The binder covered a broad surface of a glycosyl transferase family protein, where helices and loops presented many arginines and histidines among aromatic and aliphatic side chains.

The target's sequence was: MTAAREPLSVVVTSFNSAATLDACLRGVRWADEIVVLDSGSTDATTAIAAHYGARVHVQPFAGYSAQKQAAIDLASHRWVLLLDSDESLDEAAAAPLQQALRAPTHVAYQLWRREWQFWRWQSGRARLNHYVRLFDRQHARMSGHAVHEEVCVDGSVGVLDVTIDHHGERDIAGRVAKADRYSSLQLGDLARRRVRWLHLRMVAYPTVAFLRFYLLRGHWRSGWAGFIAARIHAFYAFLKYAKLYESRRQRPNQ

The 64-residue minibinder started as: MPDEIFAQHGYSPLDVLLDADDPEARRILEEFARQYPDPEDFRRNMFEAWIDPPADDPFAYSSQ

Computed backbone of the complex, before any changes:
């Protein structure tokens, strides 16, 4: 006789995710509901979602935070597991997730995430990122940030020993392109702030970022892949302030 | 979580310390000091907020 658990809605946002969505949904097919909010895919994304019995809705992309909130609002159940369409859970994750749902002691739970790093997974012995992904949507909602969306929780937050696999950028070129793109996206916010010491930031912040990621966060445990990843983080830090400096010289802001 | 204060506003702990004349940075620092009035807790939680993925980590969030 299995103890009752809270019903679960898995919510996923998607756009042209045919390469990763099968792995995403396979690990969560035990859920009571799967909701896929699609931004107008032209590949097999929605057909893959339908194969898993997902409720598929199509809506133009309104931003990362807004799209995820819309997906959460479509859920039928109080308890939600939020996944990106390029993320997957091993089938062994079902047991600890279901156990948390039998007797929730928090209104939200953080999961760990390991990154694909070019030719290998990030070492599990590194200091992994963690994200609120399992929550009671009556006590949680998305933030309004343009690129750094997160779940804001009103209540206690626990941690589950569950690791998400993030099938992010396939290679170094993709990771560098993202650093370039996101440093430009950040520029609007940075330009509105009173950011001082730009020469110091261009010189020092990349070094501080490298040491933080490579040494303190343990990227060195992932070998040469970790070294390259940390160098790309440092490059992002450089680009962000170099672009701000460029912008100020092209449009003096006093 | 200590990192959430900074991430919600797109600041790092270093930004807040360096940008003393930025009103939002000052407000964030003052709020953090109110949450962690004991100096040992302040130092420890500021370090945790810095080492975890803050708003200045573009690879910590969605890739699409």
């Amino acid at each position: 006789m299995t103890a009752a658990r809270e019903p679960l809605s898995v919510v996923v946002t998607s756009f042209n995710s045919a390469a990763t969505l099968d792995a995403c949904l396979r690990g969560v097919r035990w859920a009571d509901e799967i909701v896929v909010l699609d931004s107008g895919s032209t590949d097999a994304t929605t057909a893959i979602a339908a194969h898993y019995g997902a409720r598929v809705h199509v809506q133009p992309f309104a931003g990362y935070s807004a799209q995820k909130q819309a997906a959460i609002d479509l859920a039928s159940h109080r308890w939600v597991l939020l996944l990106d369409s390029d993320e997957s859970l091993d089938e062994a994750a079902a047991a600890p997730l279901q156990q948390a749902l039998r007797a929730p002691t928090h209104v939200a739970y953080q999961l760990w995430r390991r990154e694909w790093q070019f030719w290998r997974w990030q070492s599990g012995r590194a200091r992994l990122n963690h994200y609120v992904r399992l929550f009671d949507r009556q006590h949680a909602r998305m933030s309004g940030h343009a690129v750094h969306e997160e779940v804001c929780v009103d209540g206690s937050v626990g941690v589950l020993d569950v690791t998400i696999d993030h099938h992010g950028e396939r290679d170094i070129a993709g990771r560098v392109a993202k650093a370039d793109r996101y440093s430009s996206l950040q520029l609007g916010d940075l330009a509105r702030r009173r950011v001082r010491w730009l020469h110091l930031r261009m010189v020092a912040y990349p070094t501080v970022a490298f040491l933080r990621f490579y040494l303190l966060r343990g990227h060195w445990r992932s070998g040469w892949a970790g070294f390259i990843a940390a160098r790309i983080h440092a490059f992002y830090a450089f680009l962000k302030y170099a672009k701000l400096y460029e912008s100020r010289r092209q449009r003096p802001n006093q | 979580m200590p990192d959430e204060i900074f991430a919600q506003h797109g600041y790092s702990p270093l930004d807040v310390l360096l940008d003393a004349d930025d009103p939002e940075a000052r407000r964030i620092l003052e709020e953090f000091a109110r949450q962690y009035p004991d100096p040992e807790d302040f130092r420890r939680n500021m370090f945790e907020a810095w080492i975890d993925p803050p708003a200045d980590d573009p690879f910590a969030y969605s890739s699409q």

Every structure and outcome here was computed from models of the complex, and none was measured. Mutations were always made in the binder, and the residues they touched belonged to the target.

The first trial was Pro53→Asp, at a loop position that had rested against the target's Asn129. As far as predicted binding went, the mutation was beneficial, and it became the running best. Asp53 made a backbone hydrogen bond to Arg212, as did the binder's Ile51. Removing the proline ring may have let the loop settle against this arginine.

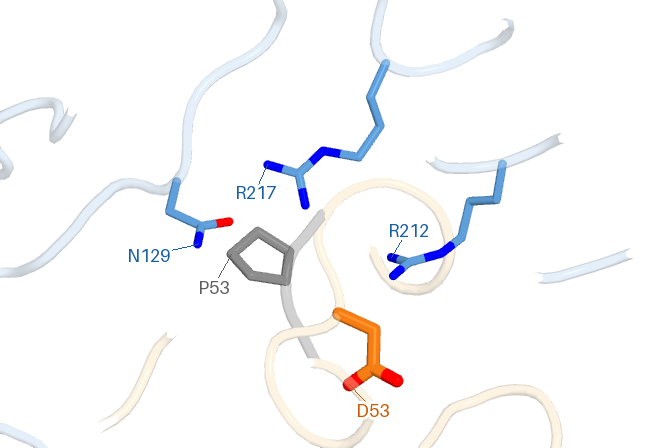
Pro53→Asp, with the old side chain gray, the new one orange, and the target's Asn129, Arg212 and Arg217 blue. Only one of the repeated predictions is pictured each time, with dashes for its possible hydrogen bonds; the description keeps to bonds found in a majority of the models.

Next came Asp3→Tyr, Ala20→Pro and Glu48→Leu. Asp3 had grazed His130, Ala20 had no steady partner, and Glu48 had formed a salt bridge with Arg127. The outcome was a predicted gain in binding, and all three were carried forward. Tyr3 packed on Glu150 and hydrogen-bonded to it, while Pro20 found no partner and Leu48 gave up the bridge. The tyrosine was a plausible contributor, though it was not tested alone.

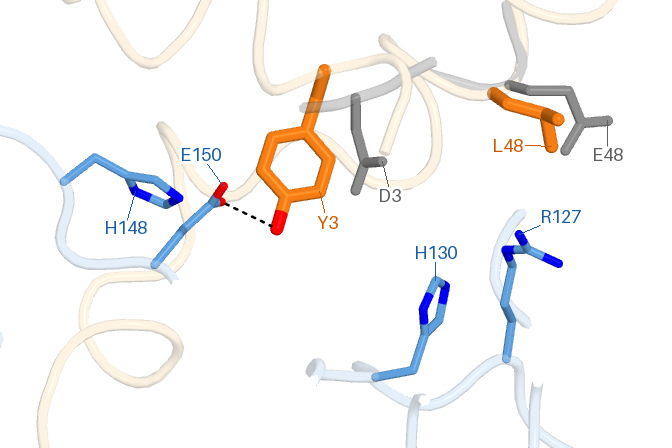
Asp3→Tyr and Glu48→Leu, with the target's Arg127, His130, His148 and Glu150.

The third trial paired Leu48→Asp with Tyr61→Val. Leu48 had only brushed Arg127, and Tyr61 had leaned on His148. The binder bearing both was predicted to stick about as well as the running best, which stayed unchanged. Asp48 restored a salt bridge to Arg127 and Val61 packed on Tyr182, but the binder's Pro58 and Ala60 lost contacts, so gains and losses may have cancelled.

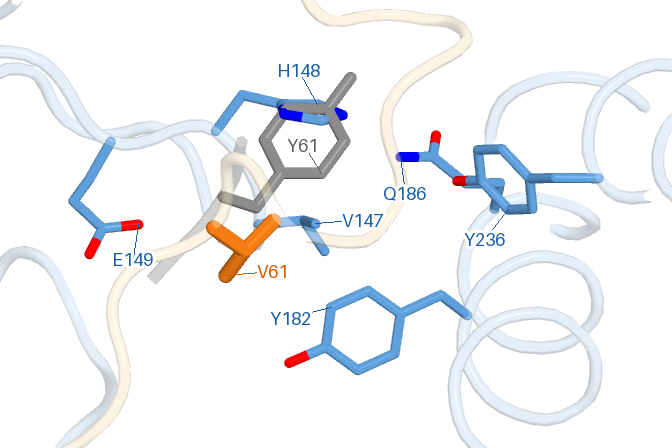
Tyr61→Val, with the target's His148, Glu149, Tyr182 and Tyr236.

Asp21→Gln changed a loop residue that had lightly touched Arg194 and Arg196. For modelled binding it was neutral, and it was not kept. Gln21 had no lasting contact, suggesting that the charge here had contributed little.

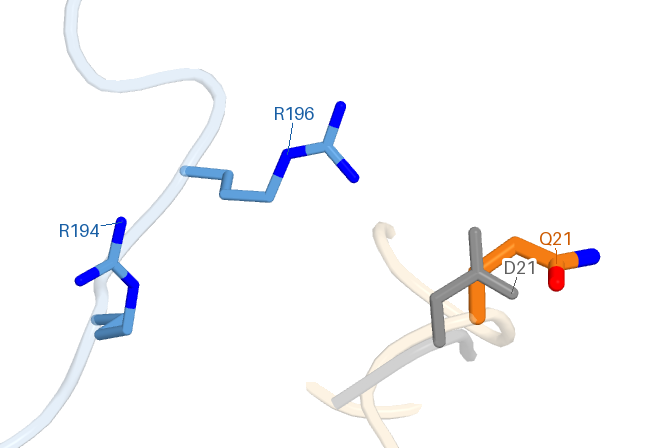
Asp21→Gln, with the target's Arg194 and Arg196.

Asp21→Pro replaced the same peripheral aspartate. The result was a predicted loss of binding. Pro21 also lacked a partner, but the binder's Asp15 lost its bonds to Arg201 and Tyr205, while its Asp19 picked up Arg201. Since glutamine had been tolerated, the likely trouble was proline's constrained backbone shifting the neighbouring helix.

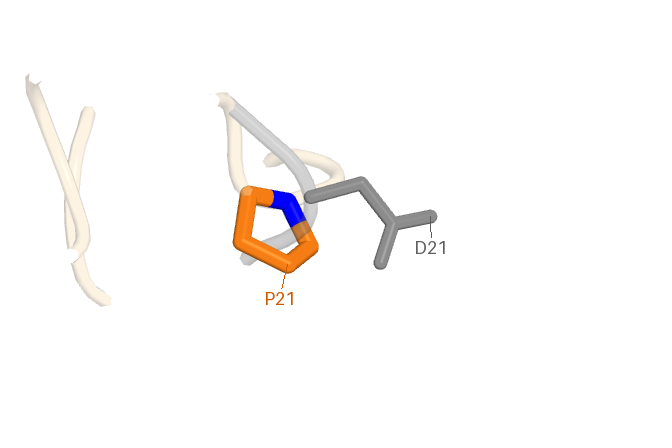
Asp21→Pro, with the old binder laid onto the new pose and no target residue near enough to draw.

Tyr3→Ile and Asp52→Ser altered the residues bonded to Glu150 and Arg127, respectively. This binder was expected to stick far worse than the running best. Ile3 had no steady contact, and Ser52 scarcely reached Arg127 or Arg217. Two polar attachments had gone at once, and either could have accounted for much of the loss.

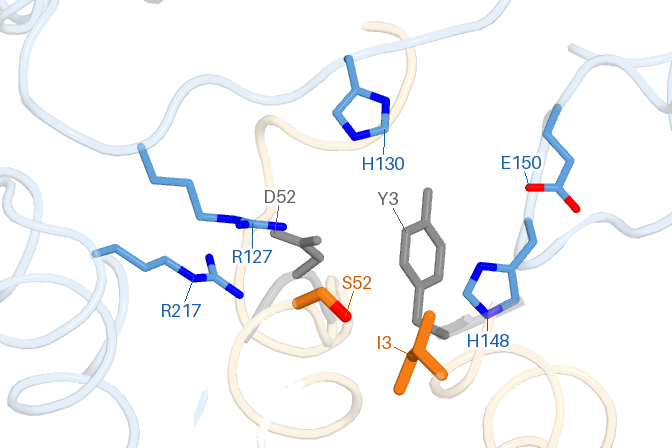
Asp52→Ser and Tyr3→Ile, with the target's Arg127, Glu150 and Arg217.

Tyr61→Asn returned to the residue lying against His148. In terms of computed binding it was neutral, and the tyrosine stayed. Asparagine still packed on His148, so an aromatic ring seemed unnecessary there.

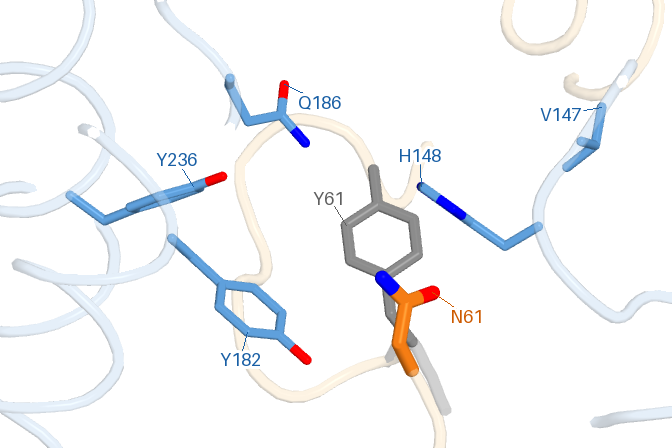
Tyr61→Asn, with the target's Val147, His148 and Tyr182.

The eighth trial combined Leu18→Tyr, Ala55→Glu and Phe59→Trp. Leu18 had packed on Trp197, Arg201 and Tyr205, and Ala55's backbone had bonded to Lys240. Phe59 had nestled among Arg175, Lys178, Ile232 and His233. The outcome was weaker predicted binding. Glu55 added salt bridges to Arg193 and Lys240, but Tyr18 kept only Arg201, and Trp59 lost Lys178. The bulkier rings may have fitted poorly enough to outweigh the new charge pairs.

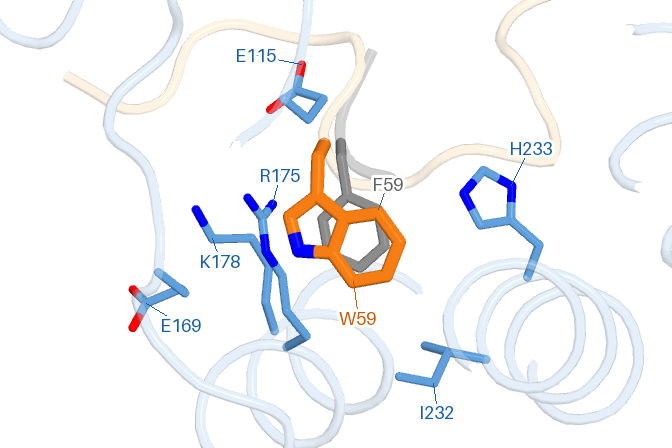
Phe59→Trp, with the target's Arg175, Lys178, Ile232 and His233.

Tyr3→Phe, Tyr11→Leu and Asp15→Thr followed. Tyr3 had bonded to Glu150, Tyr11 had packed on Arg193, and Asp15 had bridged Arg193 and Arg201 while hydrogen-bonding to Tyr205. The binder bearing them was predicted to hold less well than the running best. Leu11 preserved its packing, but Phe3, lacking the hydroxyl, hardly met Glu150, and the uncharged Thr15 only grazed Arg193. The missing polar bonds were the probable cost.

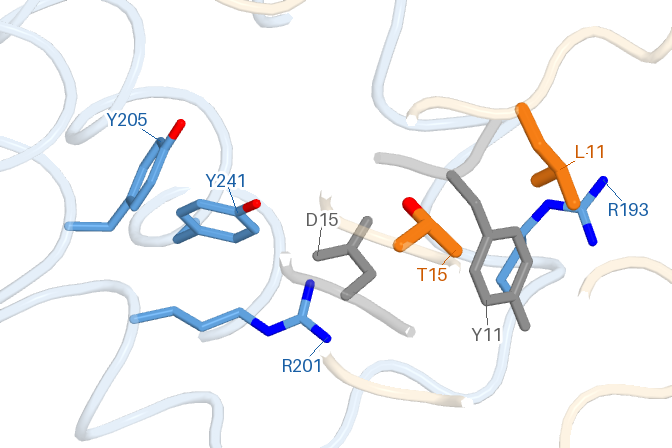
Asp15→Thr and Tyr11→Leu, with the target's Arg193, Arg201 and Tyr205.

Then came Leu14→Phe, Leu48→Ile and Ile51→Leu. Leu14 had lain on Tyr205 and Val208, Leu48 had skimmed Arg127, and Ile51 had packed on Arg127, Leu216 and Arg217. As far as predicted binding went, the set was neutral, and it was left behind. Each replacement kept those partners, and Leu51 also made backbone bonds to Arg212 and Arg217. These sites apparently accepted more than one hydrophobic shape.

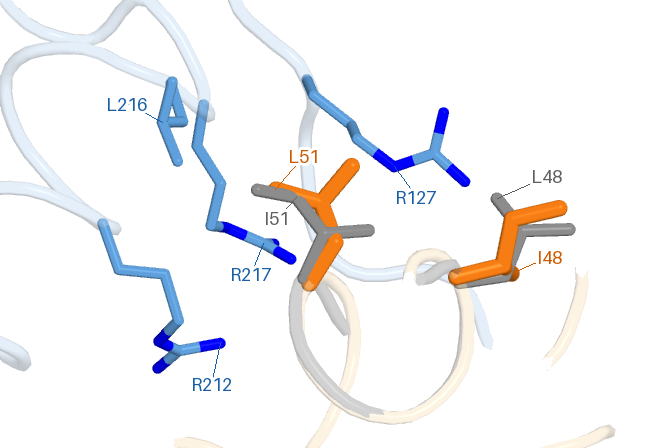
Ile51→Leu and Leu48→Ile, with the target's Arg127, Arg212, Leu216 and Arg217.

Gly10→Gln and Asp19→Ile changed two loop residues. Gly10's backbone had bonded to Arg193, and Asp19 had formed salt bridges with Arg194 and Arg196. The outcome was a loss of modelled binding. Gln10 kept the backbone bond and reached Asp189, but Ile19 lost both bridges, and the binder's Leu18 slipped off Trp197 and Arg201. Removing an acid from this basic patch may have loosened the adjoining packing.

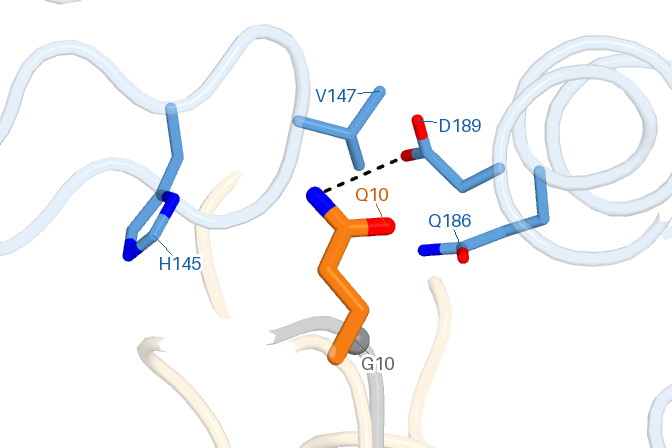
Gly10→Gln, with the target's His145, Val147, Gln186 and Asp189.

Ala7→Gln and Leu18→Lys involved one residue just touching His148 and another packed on Trp197, Arg201 and Tyr205. The resulting binder was predicted to stick far worse than the running best. Gln7 remained marginal, while Lys18 kept only Tyr205. A positive charge among arginines, in place of snug hydrophobic packing, was the likelier cause, though the pair was never separated.

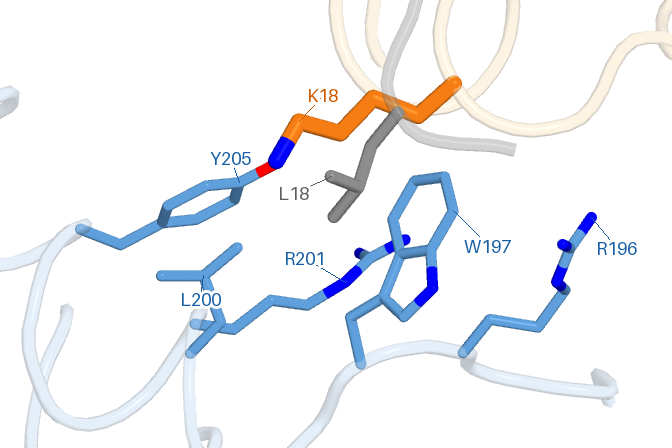
Leu18→Lys, with the target's Arg196, Trp197, Arg201 and Tyr205.

The thirteenth trial made Asp15→Glu, Asp19→Glu and Ser62→Asn. The aspartates had engaged the arginines from Arg193 to Arg201, and Ser62 had touched the target's Tyr64 and Glu149. For predicted binding, the combination was detrimental. Glu15 kept both salt bridges, Glu19 switched to Arg201, and Asn62 bonded to Arg113 and Arg133. Yet the binder's Leu18 lost all three packing partners, perhaps displaced by the longer acids on either side.

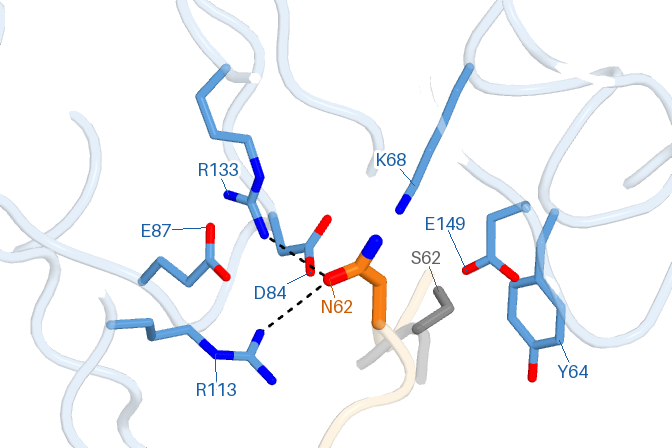
Ser62→Asn, with the target's Tyr64, Asp84, Arg113, Arg133 and Glu149.

Tyr3→Leu, Glu4→Phe and Pro23→Trp came next. Tyr3 had bonded to Glu150, Glu4 had sat near that same negative charge, and Pro23 had brushed Arg194. The outcome was a large predicted loss of binding. Phe4 packed on Cys152, but neither Leu3 nor Trp23 held a contact, and the binder's Asp15 and Leu18 lost their hydrogen bond and packing, respectively, with Tyr205. Relieving the repulsion evidently did not make up for these losses.

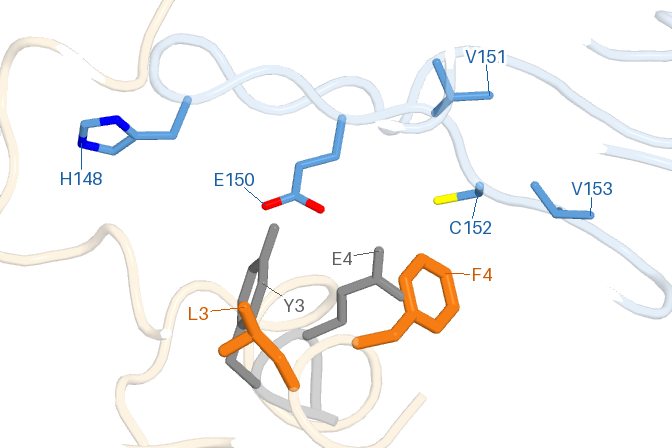
Glu4→Phe and Tyr3→Leu, with the target's His148, Glu150 and Cys152.

Gln64→Arg changed the binder's final residue, which had hydrogen-bonded to Ser85. This version was expected to stick as well as the running best, and it was not adopted. The arginine instead lay against the target's Phe15 and Phe61, probably an even trade at a flexible chain end.

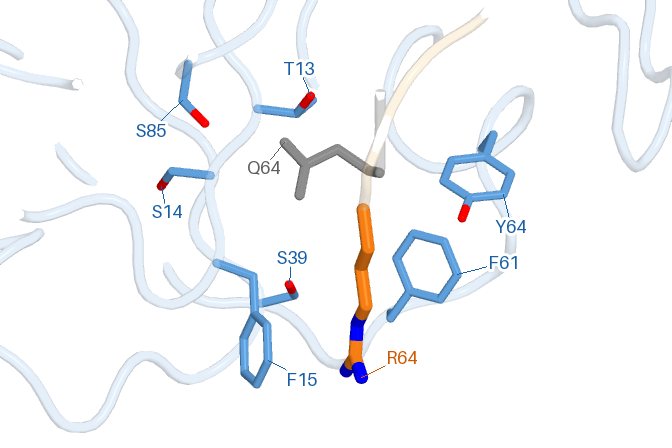
Gln64→Arg, with the target's Phe15, Phe61, Tyr64 and Ser85.

Asp15→Gln was tried with Pro58→Met. Asp15 had linked Arg193, Arg201 and Tyr205, and Pro58 had packed on Ala179, Tyr182 and Tyr236. As far as computed binding went, the pair was detrimental. Gln15 kept just a hydrogen bond to Arg193, and Met58 exchanged Tyr182 for Arg175. Losing the acid's charge, the proline's rigidity or both could have explained it.

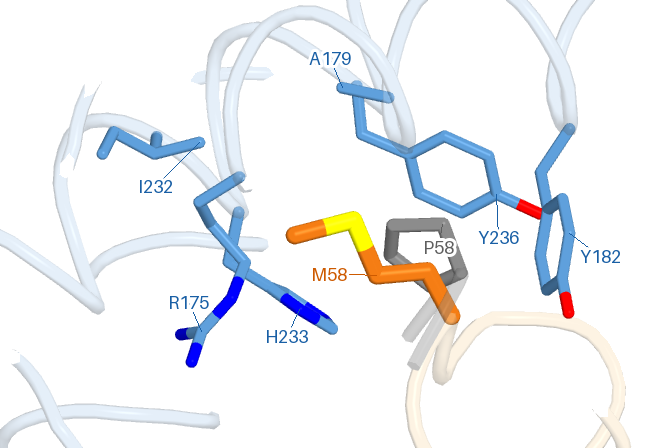
Pro58→Met, with the target's Arg175, Ala179, Tyr182 and Tyr236.

Trp50→Phe and Ile51→Leu altered neighbours in the binder's fourth helix. Trp50 had packed on Val208, Arg212 and Leu216, and Ile51 on Arg127, Leu216 and Arg217. The outcome was a predicted gain in binding, and both were kept. Phe50 held Val208 and Arg212 while releasing Leu216, Leu51 retained its partners, and the binder's Asp56 gained a salt bridge to Arg212. The smaller ring may have let that arginine reposition, although Phe50 was never tested alone.

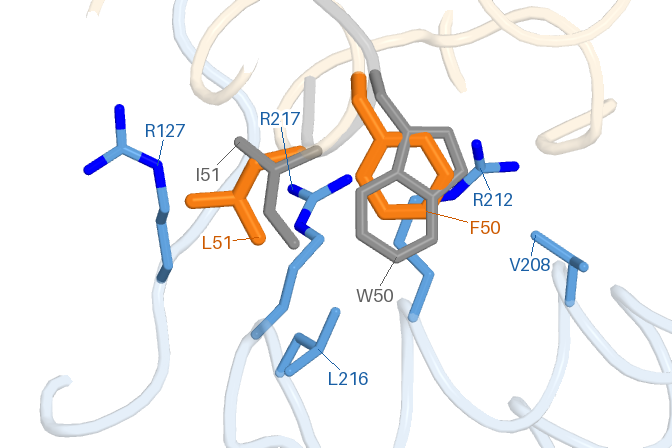
Ile51→Leu and Trp50→Phe, with the target's Arg127, Val208, Arg212, Leu216 and Arg217.

That design was the overall best, carrying Asp3→Tyr, Ala20→Pro, Glu48→Leu, Trp50→Phe, Ile51→Leu and Pro53→Asp. It was predicted to bind far better than the start, with a confidently modelled interface.

Its sequence was: MPYEIFAQHGYSPLDVLLDPDDPEARRILEEFARQYPDPEDFRRNMFLAFLDDPADDPFAYSSQ

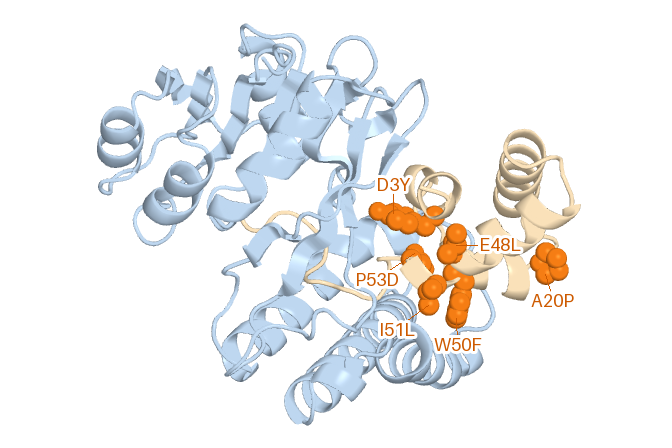
The final complex, with the target pale blue, the binder pale orange, and side chains differing from the start as orange spheres.

So what did this target want? The predictions favored acids facing its basic residues: the binder's Asp15 at Arg193 and Arg201, Asp19 at Arg194, Asp52 at Arg127, and Asp53 and Asp56 at Arg212. Between these, they favored well-fitting hydrophobic side chains: Leu18 against Trp197 and Tyr205, Phe50 and Leu51 along the stretch from Val208 to Arg217, Pro58 against Tyr182, and Phe59 against Ile232 and His233. Tyrosine at binder position 3 also appeared useful, although its bond to Glu150 did not persist in the final model. Binder positions 48, 61 and 64 seemed permissive.

The predictions disfavored proline at binder position 21. Less certainly, because the mutations came in groups, they also disfavored replacing Tyr3 or Asp15, removing the charge at 19 or 52, and putting lysine or tyrosine at 18. New salt bridges did not rescue predicted binding in designs that had lost the packing around Leu18.